Nanobody mutants against LYR motif-containing protein 4B-like

The target is the metazoan LYR motif-containing protein 4B-like, possibly a single domain of it.

Target sequence: MAASEAKVFLSLYRQLLRESGKFSSYNFRNYFVRRVRDDFRSELASGKPVVREEFLVSARDMLALVQRQAAVGNMYAAPKMVLEKAGQATPK

Starting nanobody, numbered sequentially along the chain: EVQLVESGGGLVQAGGSLGLSCSASGLALRVAEVGWYRQAPGKQREFVARIDVDDSTDYADTVKGRFTISRDNAKNTVYLQMNSLKPEDTAVYYCSSHFEDIAEYWGQGTLVTVSS

Co-folded model of the target and the binder:
Amino acid sequence: MAASEAKVFLSLYRQLLRESGKFSSYNFRNYFVRRVRDDFRSELASGKPVVREEFLVSARDMLALVQRQAAVGNMYAAPKMVLEKAGQATPK
Amino acid sequence: EVQLVESGGGLVQAGGSLGLSCSASGLALRVAEVGWYRQAPGKQREFVARIDVDDSTDYADTVKGRFTISRDNAKNTVYLQMNSLKPEDTAVYYCSSHFEDIAEYWGQGTLVTVSS
Repeated sequence: MAASEAKVFLSLYRQLLRESGKFSSYNFRNYFVRRVRDDFRSELASGKPVVREEFLVSARDMLALVQRQAAVGNMYAAPKMVLEKAGQATPK
Repeated sequence: EVQLVESGGGLVQAGGSLGLSCSASGLALRVAEVGWYRQAPGKQREFVARIDVDDSTDYADTVKGRFTISRDNAKNTVYLQMNSLKPEDTAVYYCSSHFEDIAEYWGQGTLVTVSS
């Protein structure tokens, strides 16, 4: 039971980091990679014996968002593309 | 503030046993890889044992069959049971915790002395 939660936490971290690294926008890539690291580090250092369910829900939602936004941004990453700003629509 | 604290070290006769503990504050050990390392005077630090988040374990060849690593997540503590101790096991034992590229913590160490 606890090992299952730990595997989900680790899996989400790896997926989020990998997907955030796919942004063609240099600034968006750096922002999301840093945000993922900070959010997971804070949850680790919370002092709580379990990972919060609302953190996992939020992480899953962020993963879906990042996957969609990175895919769209990479499709339109030519020098003239207006879509360079689409990834900025939801920066945190 | 994150702290790892080792305890249980001491003097023991060859063939004896000791149990080491690594307790964490400010850090959830259940989601991290936890390892034991040791350093004898004048030697390089060497790997002893590791327990991963799925409770899979790994041991250095020199301690296999004699040492057992385990975890108690309710107490946020990892243990190293050391049996059939030899003088060559004399070292400062360190607990370490890792989570990917964002967290790496080390304790201050606990001395184990095995006399013949």

All structures and binding effects here are computed predictions, and none is an experimental measurement.

The first mutant is p.Ala28Val/p.Arg30Lys/p.Phe99Gly. In the binder's CDR1, Ala28 grazes target Leu44 and Lys48, while Arg30 forms a salt bridge with Glu5, hydrogen-bonds to the Ala2 and Pro49 backbones and rests on Val50. In CDR3, Phe99 sits against target Phe9, Leu10, Tyr13 and Leu44. This binder is predicted to underperform the starting sequence by far, with no reliable pose. Stripping the ring from a hydrophobic patch is a plausible cause, though the mutations are not separated.

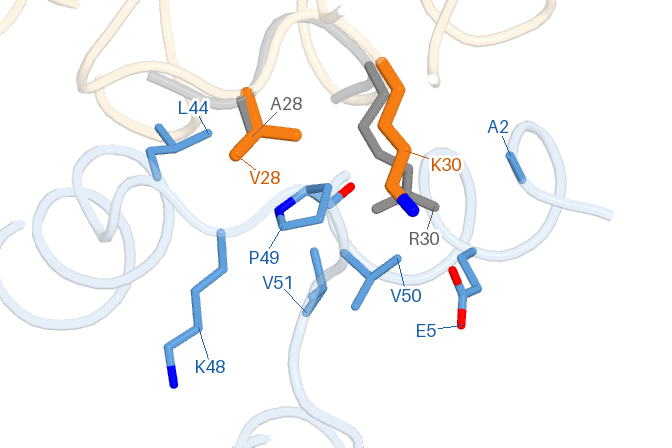
p.Arg30Lys and p.Ala28Val laid onto the earlier pose near target Glu5, Leu44 and Val50, with old side chains gray, new ones orange and target residues blue. In every panel, a dashed line is a polar contact in that particular model; some don't hold up in repeat predictions, and the text doesn't count them.

Next, p.Ala28Met lengthens the small side chain beside target Leu44 and Lys48. Taken on its own, it appears to favor binding in the model, and the mutant becomes the parent sequence. Met28 lies against target Glu43, Lys48, Val50 and Val51 and makes a backbone hydrogen bond with Leu44. Its flexible, nonpolar chain probably fills space that alanine leaves empty, outweighing the loss of the contacts from binder Arg30 to Ala2 and from binder Ile102 to Leu44.

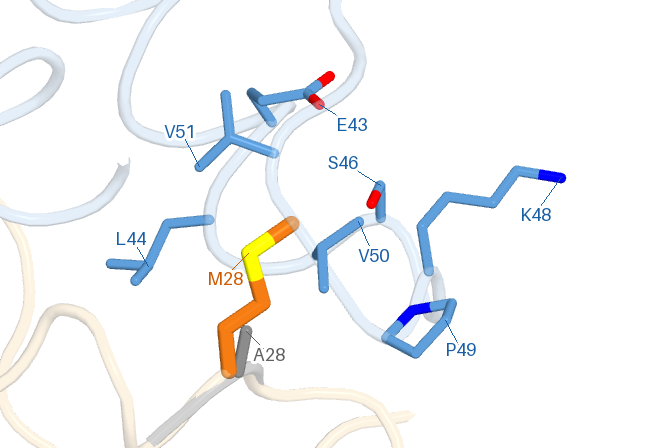
p.Ala28Met among target Glu43, Leu44, Lys48, Val50 and Val51.

Mutation p.Leu27Glu puts a charge in CDR1 where leucine leans on target Leu44. Predicted affinity decreases relative to the parent sequence. Glu27 lies by target Pro49 and Val50 instead, and binder Met28 loses its Leu44 hydrogen bond and its hold on Lys48 and Val50. A carboxylate probably suits this nonpolar surface poorly.

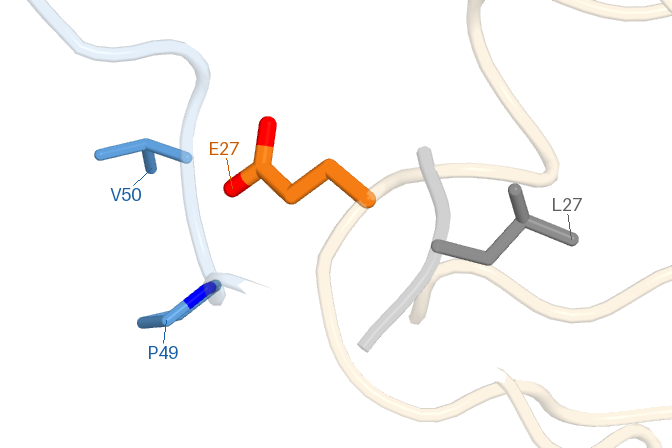
p.Leu27Glu by target Pro49 and Val50, with the old binder laid onto the new pose.

In p.Met28Asp/p.Val31Arg, the new methionine is replaced along with Val31, which touches target Ala6 and Phe9. The predicted outcome is a large loss of affinity. Arg31 keeps those neighbors and reaches Val51 and the Lys48 backbone, but Asp28 only brushes Lys48 and Pro49, and binder Arg30 lets go of Glu5 and Val50. The loss of methionine's packing may be responsible, although either new charge could contribute.

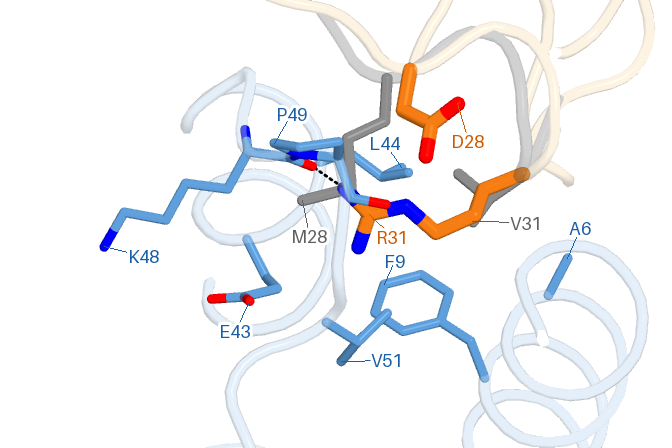
p.Val31Arg and p.Met28Asp near target Ala6, Phe9, Lys48 and Val51.

Mutation p.Phe99Leu swaps the ring against target Phe9, Leu10, Tyr13 and Leu44 for a smaller aliphatic group. The mutant is predicted to be much looser than the parent sequence, and no dependable pose emerges. Hydrophobicity alone seems insufficient at this aromatic patch.

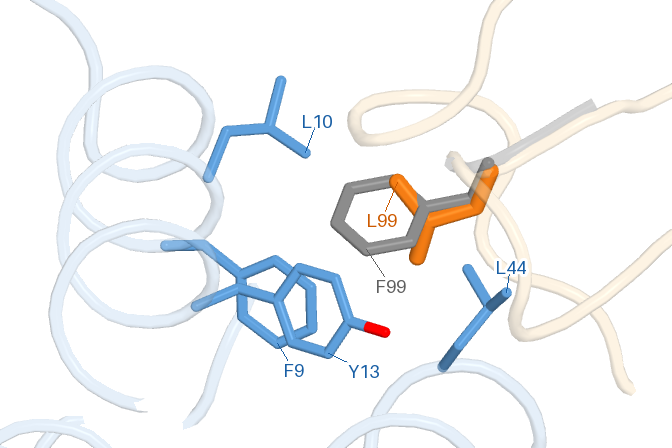
p.Phe99Leu with target Phe9, Leu10, Tyr13 and Leu44.

Mutant p.Phe99Leu/p.Ile102Met adds a second CDR3 mutation. Ile102 contacts target Tyr13, Arg37, Phe40 and Arg41, and its backbone hydrogen-bonds to Arg41. The change badly hurts predicted binding, again leaving no credible pose. Methionine does not appear to make up for the missing ring.

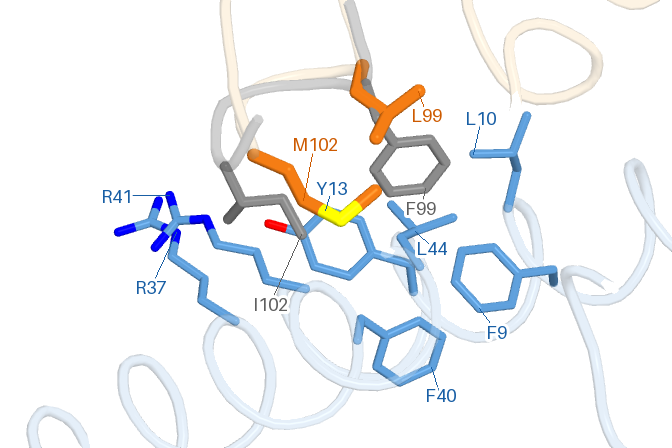
p.Ile102Met and p.Phe99Leu near target Phe9, Tyr13, Phe40 and Arg41.

With p.Phe99Pro, proline replaces the ring that covers target Phe9, Leu10, Tyr13 and Leu44. This binder is expected to fall far short of the parent sequence and has no settled pose. Proline offers little surface and may also distort CDR3.

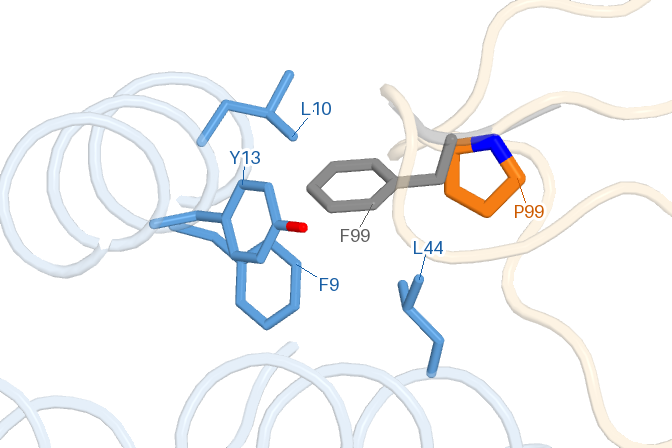
p.Phe99Pro with target Phe9, Leu10, Tyr13 and Leu44.

Mutant p.Asp54Tyr/p.Phe99Arg/p.Asp101Thr alters the same ring, CDR2 residue Asp54, which skims target Lys7, and CDR3 residue Asp101, which hydrogen-bonds to target Tyr13 and pairs with Arg37. Taken together, the mutations appear to disfavor binding strongly in the model, which cannot place the binder reliably. Putting a charge on the hydrophobic patch and removing a salt bridge could both be costly.

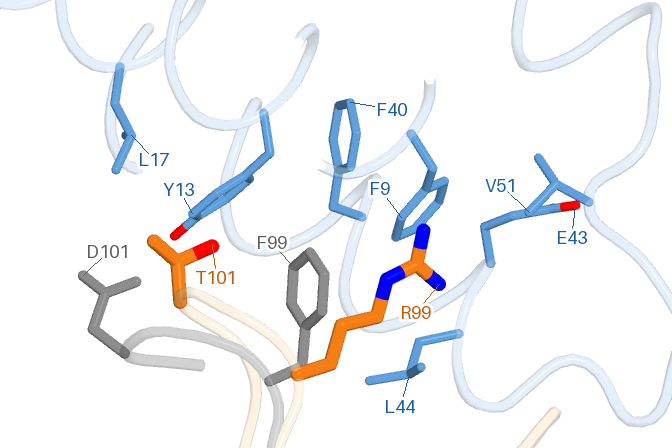
p.Phe99Arg and p.Asp101Thr laid onto the earlier pose near target Phe9, Tyr13 and Leu44.

In p.Arg30Met/p.Ile102Tyr, the binder gives up the arginine that meets target Glu5 and Val50 and the isoleucine beside Tyr13, Arg37, Phe40 and Arg41. Computed affinity drops far below that of the parent sequence, with no trustworthy pose. Tyrosine may be too bulky between the target's helices, but this pair cannot establish that.

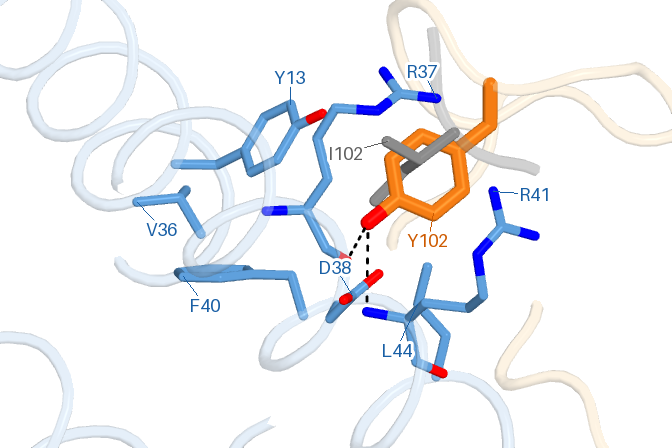
p.Ile102Tyr near target Tyr13, Arg37, Phe40 and Arg41.

Mutant p.Leu27Ile/p.Met28Leu/p.Asp101Asn reshapes the CDR1 residues lying on target Leu44 and the Lys48 to Val51 loop, and neutralizes the partner of target Arg37. The predicted outcome is a large loss of affinity, and the pose is unresolved. Though conservative, the mutations alter branching and remove a charge, either of which might matter.

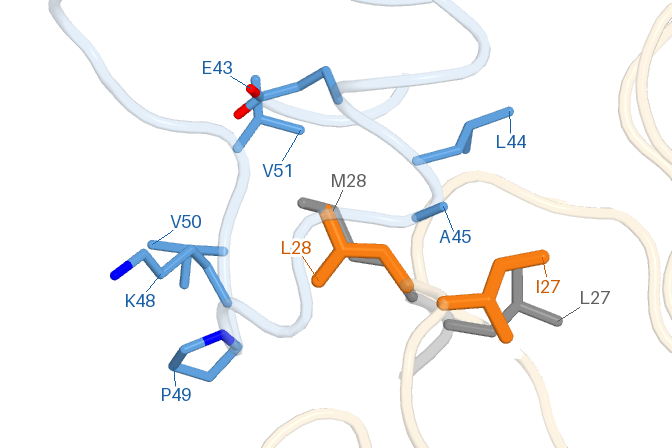
p.Met28Leu and p.Leu27Ile near target Leu44, Lys48, Val50 and Val51.

Alone, p.Ile102Met replaces the branched side chain against target Tyr13, Arg37, Phe40 and Arg41. The model has it much looser than the parent sequence. Met102 keeps the Arg41 hydrogen bond but leaves Arg37 and reaches Phe9, while binder Phe99 loses Phe9, Leu10 and Tyr13. The longer chain seems to intrude on the ring's site.

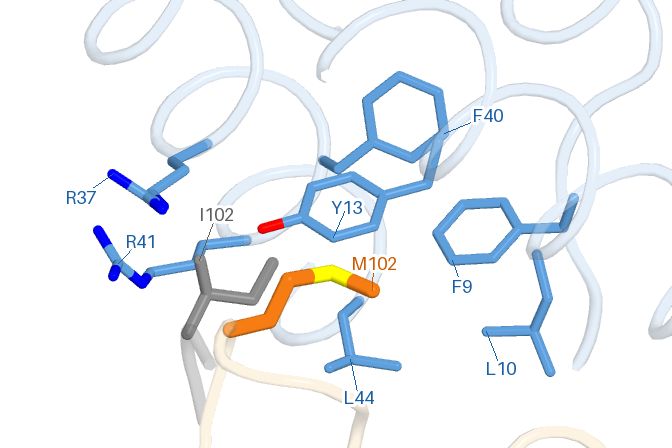
p.Ile102Met with target Phe9, Tyr13, Phe40 and Arg41.

Mutant p.Leu27Phe/p.Asp101Tyr/p.Ile102Thr changes the leucine on target Leu44 and the CDR3 pair that engages Tyr13, Arg37, Phe40 and Arg41. The change sharply hurts computed binding and yields no convincing pose. Losing both the salt bridge and some nonpolar packing is a possible explanation.

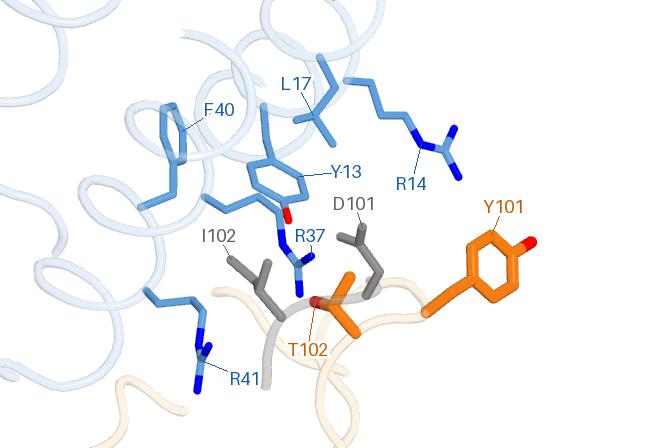
p.Ile102Thr and p.Asp101Tyr near target Tyr13, Arg37, Phe40 and Arg41.

Mutation p.Phe99Ile offers a β-branched side chain in place of the ring on target Phe9, Leu10, Tyr13 and Leu44. This binder is predicted to underperform the parent sequence by a wide margin and cannot be placed with confidence. As with leucine, the likely shortcoming is the lack of a broad, flat face.

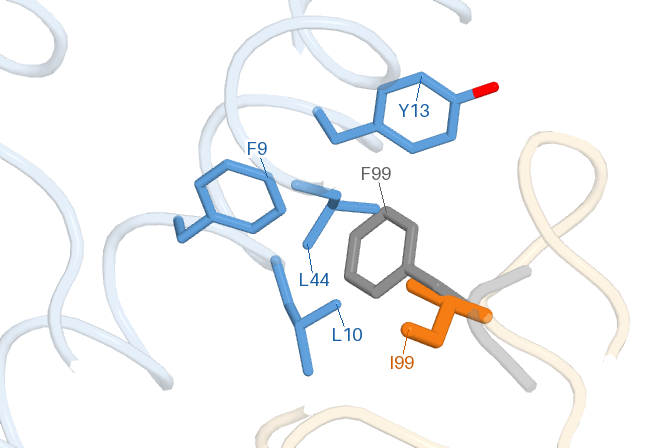
p.Phe99Ile with target Phe9, Leu10, Tyr13 and Leu44.

Mutation p.Arg30Met removes the arginine that pairs with target Glu5 and touches Val50. Taken on its own, it appears roughly binding-neutral in the model, and the parent sequence stays. Met30 contacts target Ala2, Ala6, Val50 and Val51. Binder Val53 and Asn76 pick up Lys7 and Pro49, respectively, while Met28 loses Lys48. New packing probably offsets the salt bridge, which points to Tyr102 as the main liability in the earlier pair.

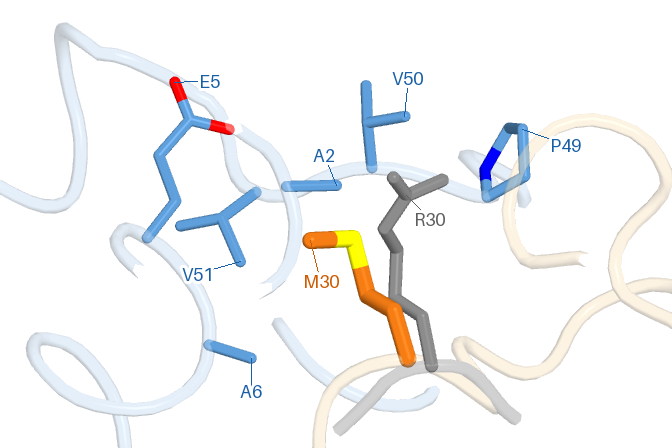
p.Arg30Met near target Ala2, Glu5, Ala6, Val50 and Val51.

Mutant p.Gly26Phe/p.Asp54Glu enlarges a CDR1 glycine that brushes target Leu44 through Gly47 and the aspartate near target Lys7. Predicted affinity increases relative to the parent sequence, and both mutations are carried forward. Phe26 rests on Gly47, while Glu54 still only skims Lys7. Binder Leu27 gains Val50, Val51 and a backbone hydrogen bond with Lys48, as Met28 gives up Lys48, Val50 and its Leu44 hydrogen bond. This CDR1 rearrangement may help, but neither mutation is tested alone.

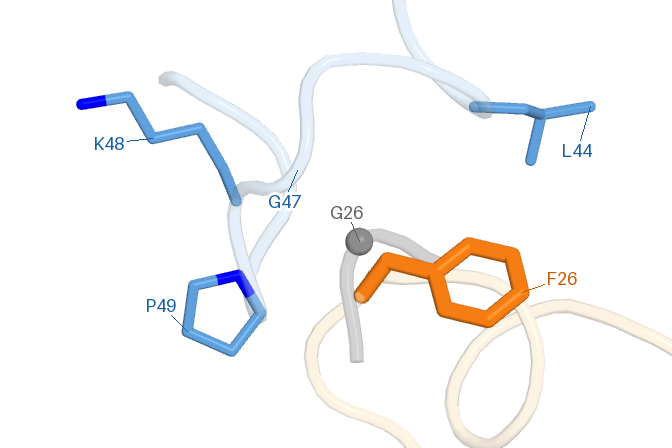
p.Gly26Phe near target Leu44, Gly47 and Lys48, with the old binder laid onto the new pose.

Mutant p.Phe26Gly/p.Asp52Asn/p.Phe99Trp removes the ring on target Gly47, alters a CDR2 residue with no lasting target contact, and enlarges the ring on Phe9, Leu10, Tyr13 and Leu44. The predicted outcome is a gain of affinity, making this the parent sequence. Trp99 keeps phenylalanine's partners, Gly26 forms a backbone hydrogen bond with Gly47, and Asn52 stays clear of the target. Binder Leu27 sheds its recent contacts, Met28 engages Glu43 and regains its Leu44 hydrogen bond, and framework Val2 meets Ala45. The larger ring may cover the patch better, though the gain belongs to the combination.

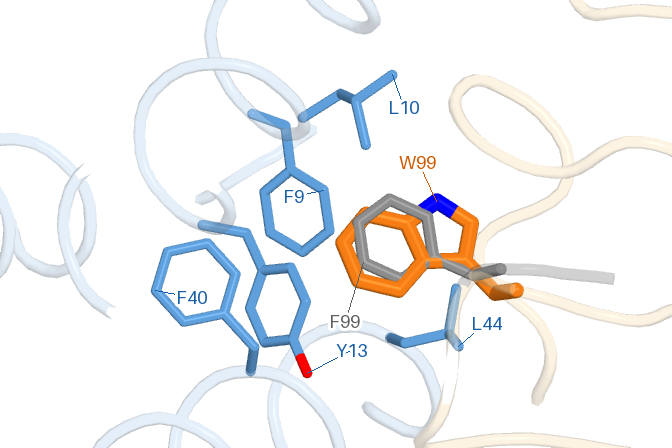
p.Phe99Trp with target Phe9, Leu10, Tyr13, Phe40 and Leu44.

Mutant p.Gly26Pro/p.Ile102Pro/p.Tyr105Arg replaces the residues whose backbones bond to target Gly47 and Arg41, plus a CDR3 tyrosine that grazes Arg41, Leu44 and Ala45. It is modelled as much looser than the parent sequence, without a reliable pose. Proline restricts the backbone and has no amide hydrogen, so it could upset either loop.

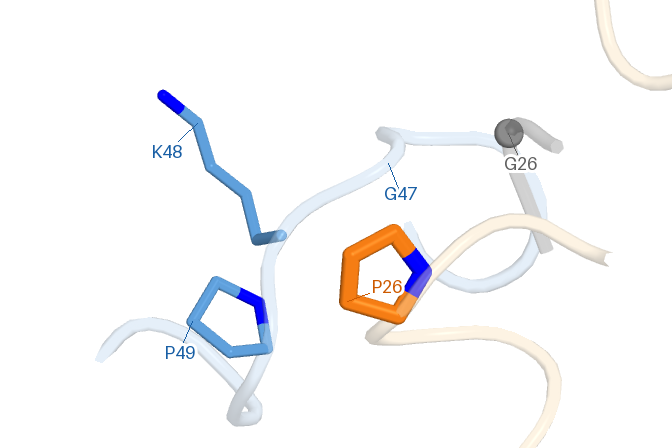
p.Gly26Pro laid onto the earlier pose near target Gly47, Lys48 and Pro49.

Mutant p.Asp55Gly/p.His98Arg changes a CDR2 and a CDR3 residue, neither in steady contact with the target. The change is about neutral for predicted binding and is not kept. The new residues also stay off the interface, which probably explains the result.

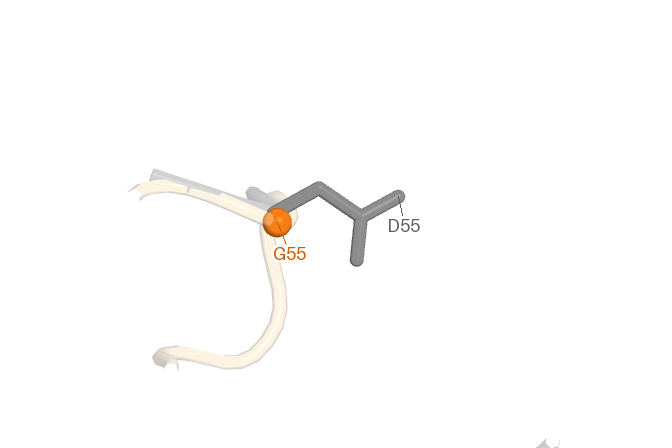
p.Asp55Gly, with no target residue close enough to be drawn.

Mutant p.Arg30Leu/p.Ile102Leu replaces the partner of target Glu5 and Val50 and the isoleucine against Tyr13, Arg37, Phe40 and Arg41. This binder is predicted to underperform the parent sequence by far. Leu30 makes only glancing contacts, and Leu102 keeps the packing and adds Leu44 but loses the Arg41 hydrogen bond. Binder Leu27 moves onto Glu43, Lys48 and Val50, while Gly26 and Met28 lose their backbone bonds. Unlike methionine, leucine at 30 seems to offer little in return for the salt bridge, though either mutation may be responsible.

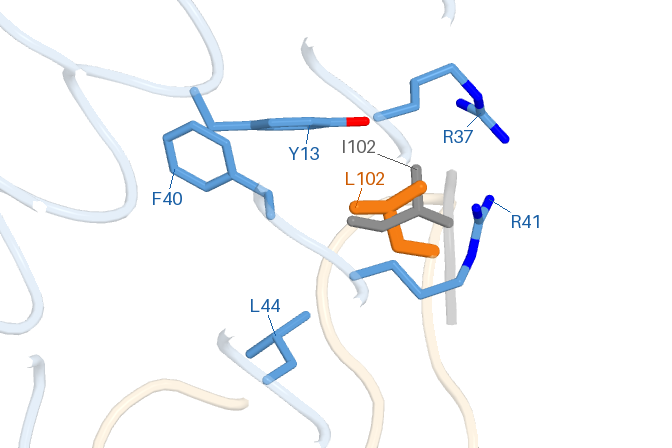
p.Ile102Leu with target Tyr13, Arg37, Phe40, Arg41 and Leu44.

The best design overall carries p.Ala28Met/p.Asp52Asn/p.Asp54Glu/p.Phe99Trp. It is predicted to bind far better than the start, with moderate confidence in the interface.

Final sequence: EVQLVESGGGLVQAGGSLGLSCSASGLMLRVAEVGWYRQAPGKQREFVARINVEDSTDYADTVKGRFTISRDNAKNTVYLQMNSLKPEDTAVYYCSSHWEDIAEYWGQGTLVTVSS

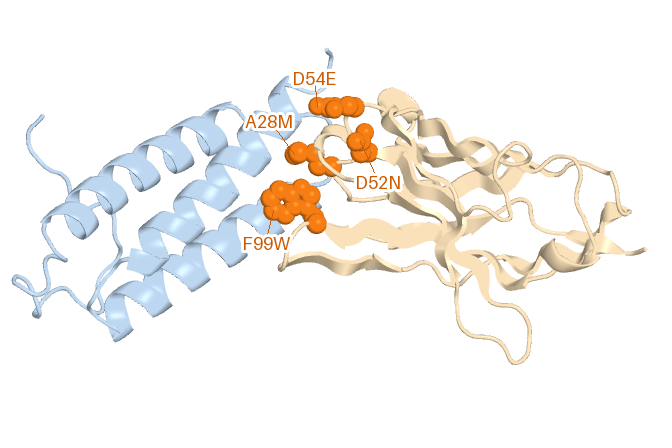
The final complex, with the target pale blue, the binder pale orange and side chains that differ from the start as orange spheres.

The predictions favor a large aromatic residue at binder position 99, against target Phe9, Leu10, Tyr13 and Leu44, with isoleucine at 102 against Tyr13, Arg37, Phe40 and Arg41. In the final model, binder Glu54, Glu100 and Asp101 pair with target Lys7, Arg14 and Arg37, respectively, although none is tested alone. In CDR1, the predictions favor leucine at 27 on target Leu44 and methionine at 28 reaching Val50 and Val51, with Gly26 bonded to the Gly47 backbone and Val31 on Ala6 and Phe9. Position 30 accepts either arginine for target Glu5 or methionine for packing. They argue against nonaromatic residues at 99, methionine at 102 and glutamate at 27, and, less firmly because other mutations come along, against other replacements at 102, aspartate at 28 and loss of the charge at 101.